# Fitting an antibody to a DUF6966 domain-containing protein

A methionine flanked by glycines stands out from one loop of the target, a DUF6966 domain-containing protein from Hyphomicrobiales. The binder is an antibody Fv modelled against this loop and the neighbouring helices.

Target sequence: MPLHPDILRFASALRELETHLCANDAPHWAHHIARCAASIEQSDYYGVERFLGLFGGMGSLNDLILHRNGQMLTTENDELRTLLTRSYEMADALRRERL

Starting design: VH: QVQLVQSGAEVKKPGASVKVSCKASGYTFTNYKIHWVRQAPGQGLEWMGWINPYSGKTNYTQMFQGRVTMTRDTSISTAYMEVSRLRSDDTAVYYCARSAFFSDSDNLEVVWGKGTTVTVSS VL: QSALTQPPSASGSPGQSVTISCTGTSSDVGGYAIGSWYQQHPGKAPKLMIYEVSYRPSGVPDRFSGSKSGNTASLTVSGLQAEDEADYYCSSGADDGTSVFGGGTKLTVL

Predicted structure:
Amino acid sequence: MPLHPDILRFASALRELETHLCANDAPHWAHHIARCAASIEQSDYYGVERFLGLFGGMGSLNDLILHRNGQMLTTENDELRTLLTRSYEMADALRRERL
Amino acid sequence: QVQLVQSGAEVKKPGASVKVSCKASGYTFTNYKIHWVRQAPGQGLEWMGWINPYSGKTNYTQMFQGRVTMTRDTSISTAYMEVSRLRSDDTAVYYCARSAFFSDSDNLEVVWGKGTTVTVSS
Amino acid sequence: QSALTQPPSASGSPGQSVTISCTGTSSDVGGYAIGSWYQQHPGKAPKLMIYEVSYRPSGVPDRFSGSKSGNTASLTVSGLQAEDEADYYCSSGADDGTSVFGGGTKLTVL
């Protein structure tokens, strides 16, 4: 019962993203990512739709800028953008493959 | 207290440009995106785009690609939105807004400017 | 496609419950991004009433509630009061990182 390699890669990307959010004072978003990852780890396509639904709009995950004690976290935001872009591309590819 | 103070009303002729400002206070300007939303008289809200004040990156609604430019000046905590080649149907109130999720209170806060009326008439 | 469809009007008497719907298309990913509702009184900036389908920001009365079924989000105003007369907009994010508002619903308190 192994997961497809693409699903495993997406789940792993989501867990990296979750870890980064937890480490940088974004537990609300980390919780959302954890729910997406759990669904994907069980081959539930709903996890792809849930993840993509976090993007865009006022107050979305795409609005997030990491900061601590009122100071913008330059390195951590650069990493966040990398993780979001990678994870989004994986999710979009899976959505297109959902036949 | 978080505030977004917008520039005053503008009257423009078709073909001109308008640049609306949005000065932020009460928070660290570079920590949150600024969104721009317009509303024509008697019409609904229309989302125009956002700017990330830290990086300067923007994302615009397809309708406004090529006509809108969003910028900022971090030294004075001010965002700008410029519409070029104005038409009469660009007559609207233009709002800036900042959304922020606060993990310590588990709350989403959206703060709006009071709006800037732009009138485009011949 | 980025359209969110709302009824243009709704009405109720004081004390009643009124529900305003907001239906997305397939291009907004099954309505997961439909989760914000804004109230706007004439001449005023919009005010956030609901986010993430059903959460109320601080200061919003609990008689405002949100829900979702399929591609349709709903705002319910219970115990309708005169000050609830306003325009109501749903909002969602789109796949391309942009945002969209519904066409708005004018709520009249009879």

All structures and outcomes here are computed predictions, untested by experiment. Numbering is sequential along each chain. Binder positions are marked VH or VL, and unmarked residues belong to the target.

At the start, VH His35, VH Trp47 and VH Trp112 surround the target's Met58. Each variant is built on and compared with the baseline, the best design so far, and its edits carry forward only if it replaces that baseline.

## The helices and the Met58 pocket

The first variant combines VH F102L with VL Y32S. VH Phe102, in CDR-H3, has no lasting target contact, while VL Tyr32, in CDR-L1, rests against Glu49. The short version: better predicted binding, and this becomes the baseline. The leucine makes no stable contact, and the serine only grazes the target, but VL Val29 now meets Tyr88 and the VL Ser26 backbone bonds to Arg95. A smaller side chain may let CDR-L1 settle closer, though neither edit is tested alone.

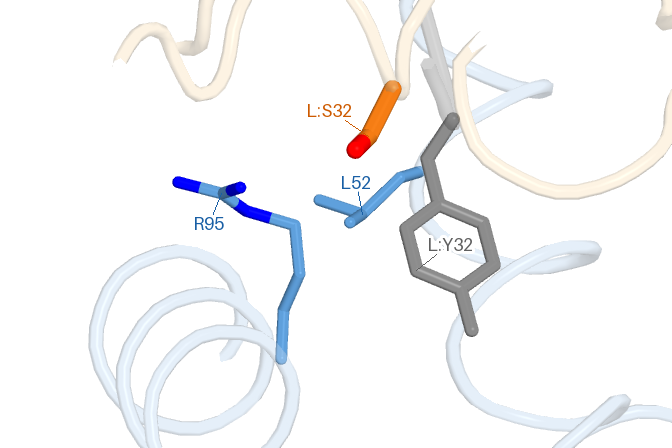
VL Y32S near Leu52 and Arg95, with the old side chain overlaid in gray, the new one in orange and target residues in blue. The close-ups each come from a single predicted structure, whose polar contacts are dashed; the text follows the consensus of the predictions, so the two can differ.

Next comes VH F101H with VL S26F/G93A. VH Phe101 lies against His28, while VL Ser26 and VL Gly93 use their backbones to hydrogen-bond to Arg95 and Phe55, respectively. Predicted affinity stands below that of the baseline. The histidine bonds to His28, the phenylalanine touches Arg95 and Leu99, and the alanine adds contact with Gly57. However, VL Val29 leaves Tyr88 and Asp92, which may outweigh these gains.

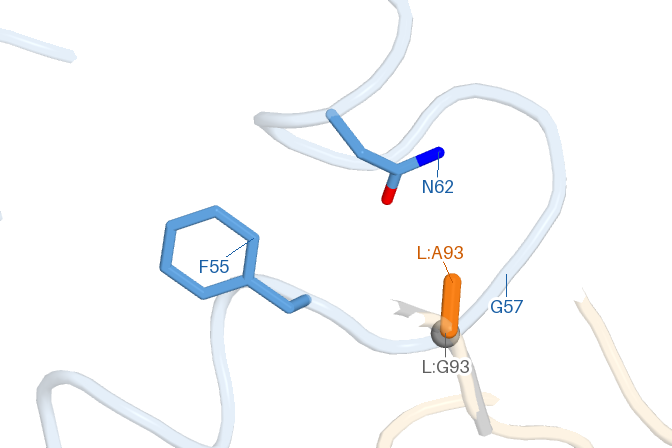
VL G93A with target Phe55, Gly57 and Asn62.

VH H35V/Y54F changes a CDR-H1 histidine that touches Met58 and hydrogen-bonds to Asp63, and a CDR-H2 tyrosine lying on Met72. The computed verdict is strongly detrimental. Both replacements keep their methionine contacts, but valine cannot bond to Asp63, and the salt bridge from VH Lys33 to Asp63 also disappears. Depriving that carboxylate of partners is a plausible cause.

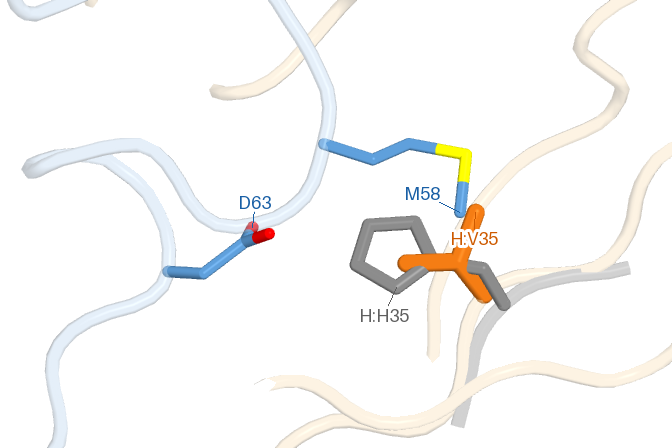
VH H35V beside target Met58 and Asp63.

VL D28W/E52N/G93E spans all three VL loops. VL Asp28 grazes Arg95, VL Glu52 hydrogen-bonds to His28 and His32, and VL Gly93 pairs with the Phe55 backbone. Following these edits, modelled binding is greatly reduced. The binder shifts, neither the tryptophan nor the asparagine holds a contact, and the new glutamate touches Gly57 without bonding to Phe55. Losing the bonds to both histidines probably contributes.

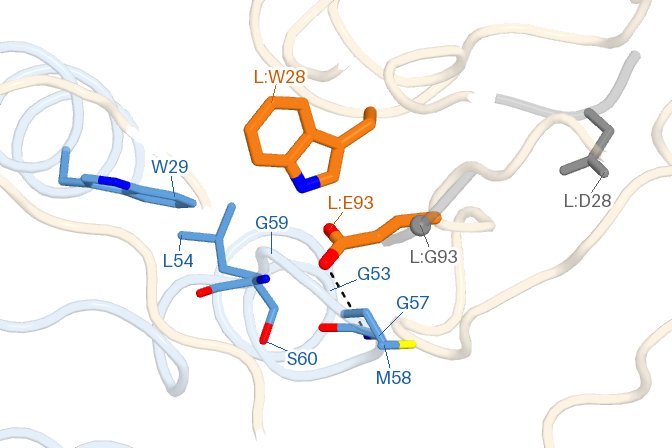
VL G93E/D28W, with the old binder overlaid on the new pose, near target Trp29, Leu54, Gly57 and Met58.

## The glycine-rich loop and its flanks

VL S99E replaces a CDR-L3 serine that lightly brushes Gly57 and Met58. With this edit, the binder's predicted hold on the target loosens. The glutamate hydrogen-bonds to the backbones of both residues, but it also sits near Asp63. Repulsion between the two carboxylates may cost more than the new bonds return.

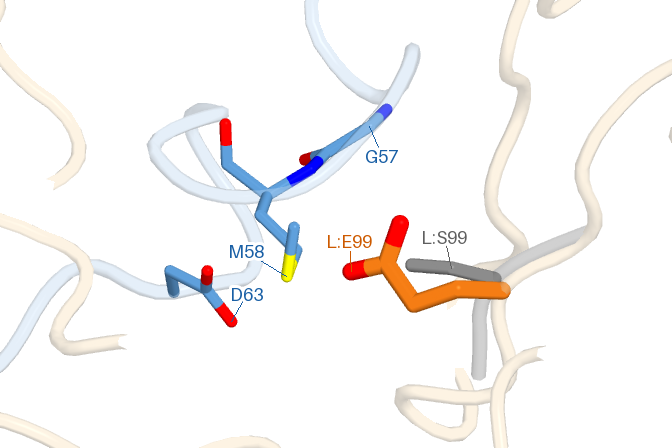
VL S99E with target Gly57, Met58 and Asp63.

VH Y32Q is paired with VL G35W/E52I. VH Tyr32 skims Ile65 and His67, VL Gly35 skims Gly53 and Gly56, and VL Glu52 bonds to His28 and His32. In short, much worse binding is expected. The glutamine remains marginal, the tryptophan finds no stable partner, and the isoleucine touches His32 and Leu54 without hydrogen bonds. Both the missing carboxylate and the bulk added at a glycine could be responsible.

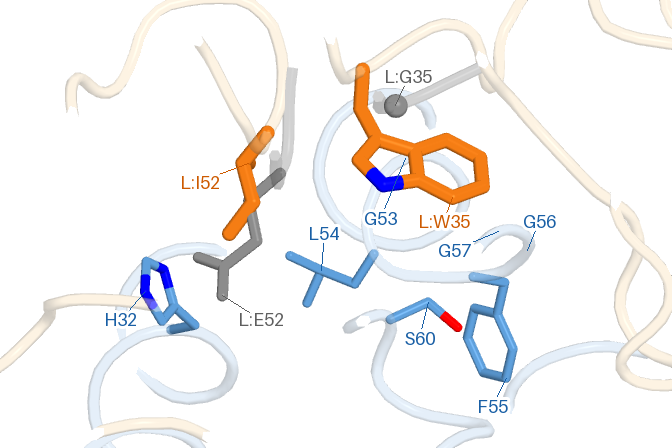
VL E52I/G35W near target His32, Gly53, Leu54 and Gly56.

VL D95L/S99G alters two CDR-L3 positions. VL Asp95 hydrogen-bonds to Thr85 and leans on Tyr88, while VL Ser99 lies just within reach of Gly57 and Met58. Predicted affinity stands about level with the baseline, which is retained. The leucine lies against Leu84, Thr85 and Tyr88, and the glycine has no lasting contact. Nonpolar packing may compensate for the lost hydrogen bond.

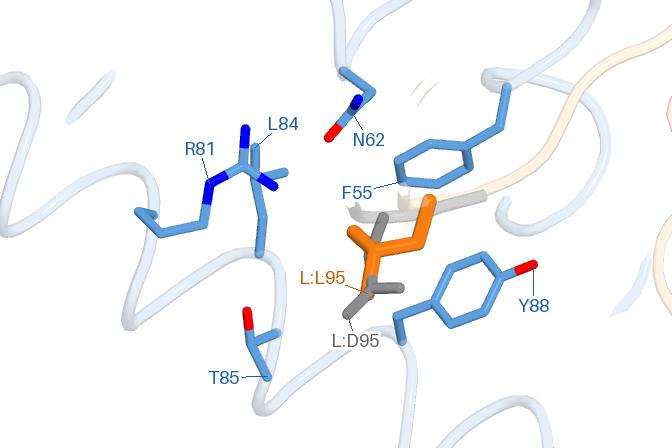
VL D95L with target Leu84, Thr85 and Tyr88 among its neighbours.

VH F101V with VL G93A revisits the ring that covers His28 and the glycine that bonds to Phe55. This variant is computed to be detrimental. Valine loses His28, while alanine keeps the backbone bond and touches Gly57. The neighbouring VL Ala94 loses its bond to Asn62. Since both variants containing VL G93A also replace VH Phe101, the missing ring and the added methyl cannot be judged separately.

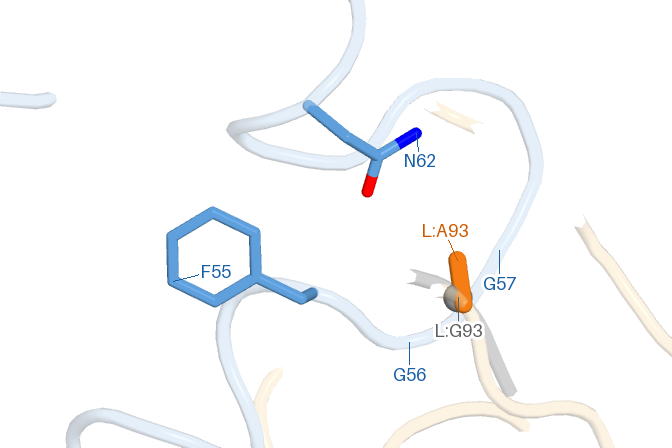
VL G93A beside target Phe55, Gly56, Gly57 and Asn62.

VH Y54V with VL S91L changes the tyrosine on Met72 and a CDR-L3 serine in faint contact with Gly56 and Gly57. After these edits, predicted binding is reduced. The leucine reaches Met58, but the valine falls short of Met72. Lost packing at the edge or crowding near the central loop could explain the result.

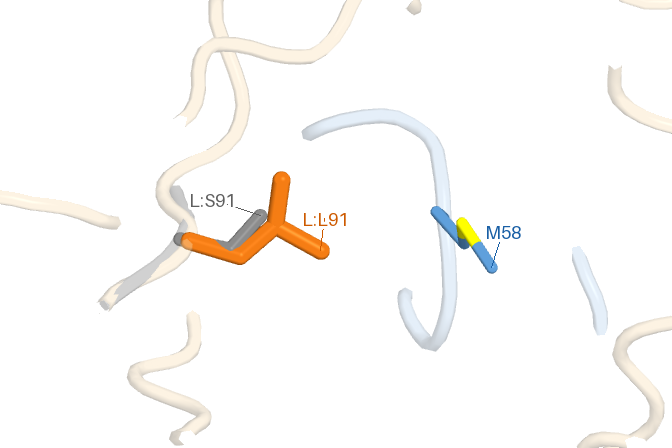
VL S91L near target Met58, with the old binder overlaid on the new pose.

VL S36R/G93S/S99I enlarges three residues facing the target loop. VL Ser36 bonds to the Gly56 backbone, VL Gly93 bonds to that of Phe55, and VL Ser99 brushes Gly57 and Met58. The modelled hold loosens sharply. Arginine bonds to the Met58 backbone instead, serine bonds to Phe55, and isoleucine presses on Gly57 and Met58. CDR-L1 loses contacts with Tyr88 and Arg95, suggesting that extra bulk here disturbs the wider fit.

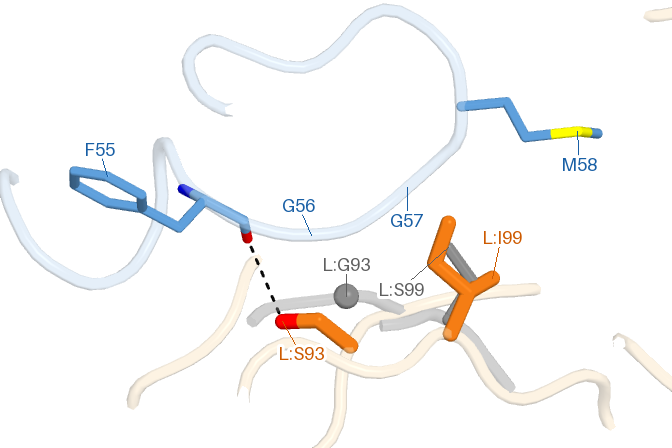
VL G93S/S99I along target Phe55 to Met58, with the old binder superimposed.

VL S92G removes a small CDR-L3 side chain at a position that only grazes Phe55, Gly56 and Gly57. The prediction, in brief, is worse binding. Glycine keeps those faint contacts, yet VL Ser26 loses Arg95 and VL Val29 loses Tyr88 and Asp92. The local contacts do not explain this, although the serine may help shape the VL loops.

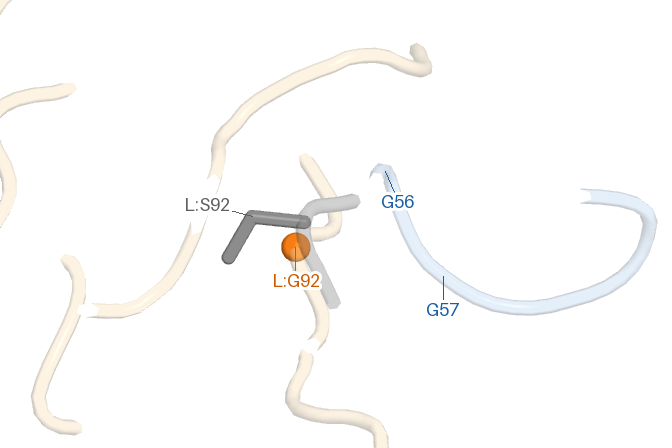
VL S92G beside target Gly56 and Gly57.

VH Y32F comes with VL A33Y. VH Tyr32 skims Ile65 and His67, and VL Ala33 sits lightly against Leu52, Gly53, Phe55, Gly56 and Tyr88. Predicted affinity stands far below the baseline's. The phenylalanine settles on Ile65, but the new tyrosine makes no lasting contact, and CDR-L1 again loses contacts with Tyr88 and Arg95. A ring may not fit where the alanine sits.

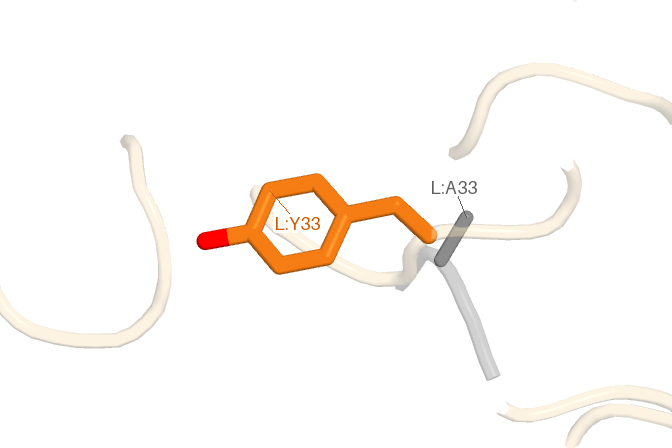
VL A33Y, with the old binder superimposed and no target residue near enough to draw.

## Around Asn62, Asp63 and Arg81

VH K33Y/S99V is combined with VL D95S. VH Lys33 bonds to the Asn62 backbone and forms a salt bridge with Asp63, while lying near the positive Arg81. VH Ser99 hydrogen-bonds to Gly59 and Asp63, and VL Asp95 to Thr85. The computed verdict is beneficial, and all three edits enter the baseline.

The tyrosine rests on Ile65, the valine on Met58 and Asp63, and the serine's backbone bonds to Arg81 and Thr85. VH Asn31 also gains bonds to His67 and Gly70. Better packing and relief of charge repulsion may outweigh the lost polar contacts, but no single edit can take the credit.

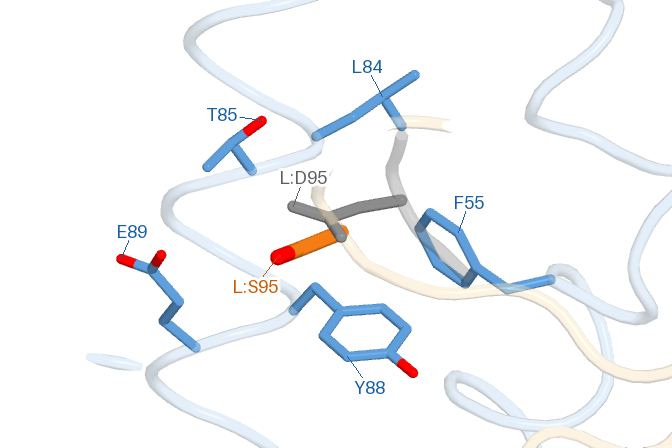
VL D95S with target Phe55, Leu84, Thr85, Tyr88 and Glu89.

VL G97N adds a side chain to a CDR-L3 glycine that scarcely reaches Asn62. Following this edit, predicted binding is enhanced, and the variant becomes the baseline. Asparagine hydrogen-bonds to the Asn62 backbone and lies against Asn62 and Arg81. A neutral amide seems to suit this polar patch, enough to offset lost bonds from VL Ser36 to Gly56 and VL Gly93 to Phe55.

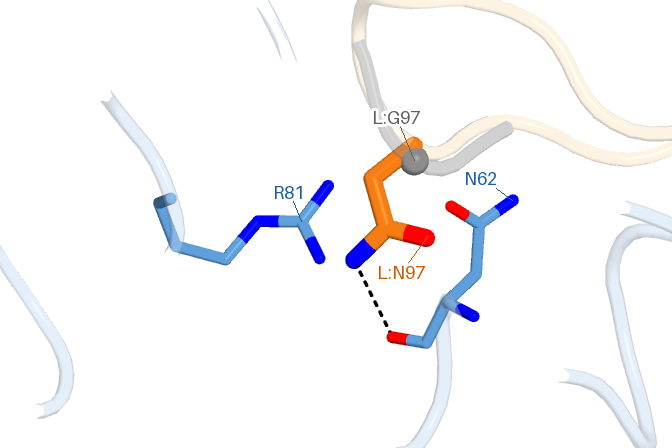
VL G97N beside target Asn62 and Arg81.

## The VL face from Trp29 to Met58

VH S103Y with VL Y51V changes a CDR-H3 serine that grazes Asp25 and a framework tyrosine resting on Trp29. The binder's hold is predicted to loosen. The new tyrosine finds no stable partner, and the valine gives up Trp29 for a faint contact with Gly59. Lost aromatic packing is a likely contributor, along with lost CDR-L1 contacts.

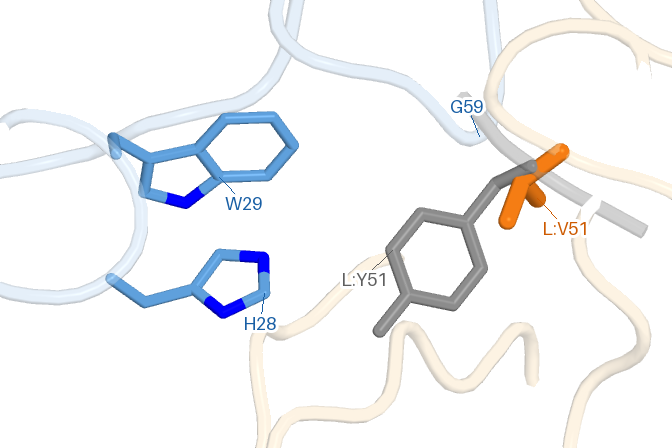
VL Y51V with target His28, Trp29 and Gly59.

VL V53T swaps a methyl for a hydroxyl in a CDR-L2 residue lying against Gly53. The short version: essentially no predicted change, so the baseline stays. Threonine hydrogen-bonds to the Gly53 backbone, while VL Lys68 loses its salt bridge with Glu49 and VH Phe101 leaves Leu64. The gains and losses may cancel.

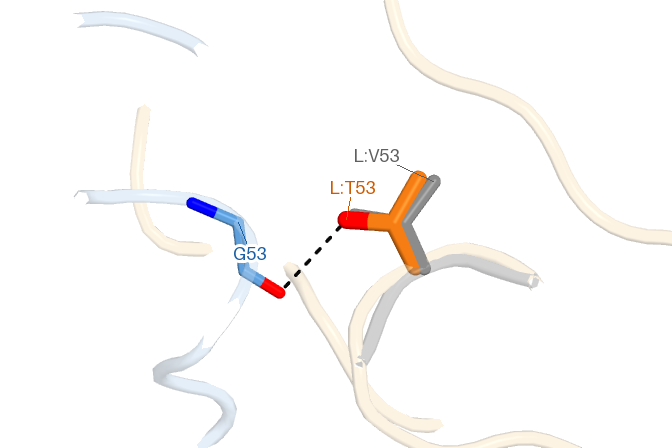
VL V53T beside target Gly53.

VL S91Q lengthens a serine that, in this baseline, hydrogen-bonds to the Gly56 backbone. Computed affinity stands below that of the baseline. Glutamine instead touches Met58 and bonds to its backbone, the binder shifts, and VH Val37 loses contact with that methionine. As with leucine at this position, a longer side chain may intrude on an already filled pocket.

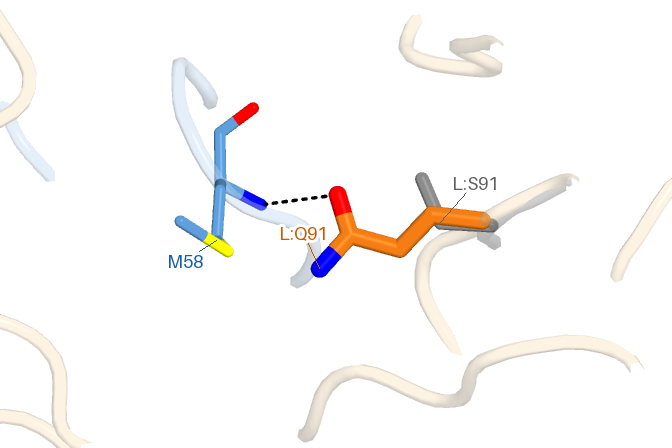
VL S91Q near target Met58, with the old binder overlaid on the new pose.

## The whole interface

The best design carries VH K33Y/S99V/F102L and VL Y32S/D95S/G97N. It is predicted to bind far better than the starting design, and its interface is modelled with confidence.

Final design: VH: QVQLVQSGAEVKKPGASVKVSCKASGYTFTNYYIHWVRQAPGQGLEWMGWINPYSGKTNYTQMFQGRVTMTRDTSISTAYMEVSRLRSDDTAVYYCARVAFLSDSDNLEVVWGKGTTVTVSS VL: QSALTQPPSASGSPGQSVTISCTGTSSDVGGSAIGSWYQQHPGKAPKLMIYEVSYRPSGVPDRFSGSKSGNTASLTVSGLQAEDEADYYCSSGASDNTSVFGGGTKLTVL

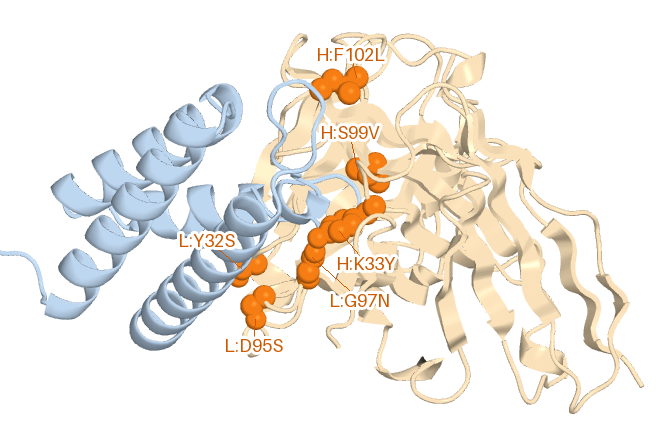
The final complex, with the target in pale blue, the binder in pale orange and side chains that differ from the start as orange spheres.

The predictions favor a largely nonpolar pocket for Met58, formed by VH His35, VH Val37, VH Trp47, VH Val99 and VH Trp112, with the histidine also bonding to Asp63. Around it, they favor keeping the carboxylate of VL Glu52 at His28 and His32, and aromatic rings at VH 101 for His28, VL 51 for Trp29, VH 54 for Met72 and VH 33 for Ile65. These preferences are inferred from combined edits. The one gain isolated on its own is the neutral amide at VL 97, facing Asn62 and Arg81.

Along the glycine-rich loop, the favored designs keep small residues at VL 33, 35, 36, 91, 92, 93 and 99, with serine preferred to glycine at VL 92. They also have serines at VL 32 and VL 95, and keep CDR-L1 against Tyr88, Asp92 and Arg95. The predictions argue against bulk beside the loop, negative charge near Asp63, and new local contacts that come at the expense of the surrounding fit.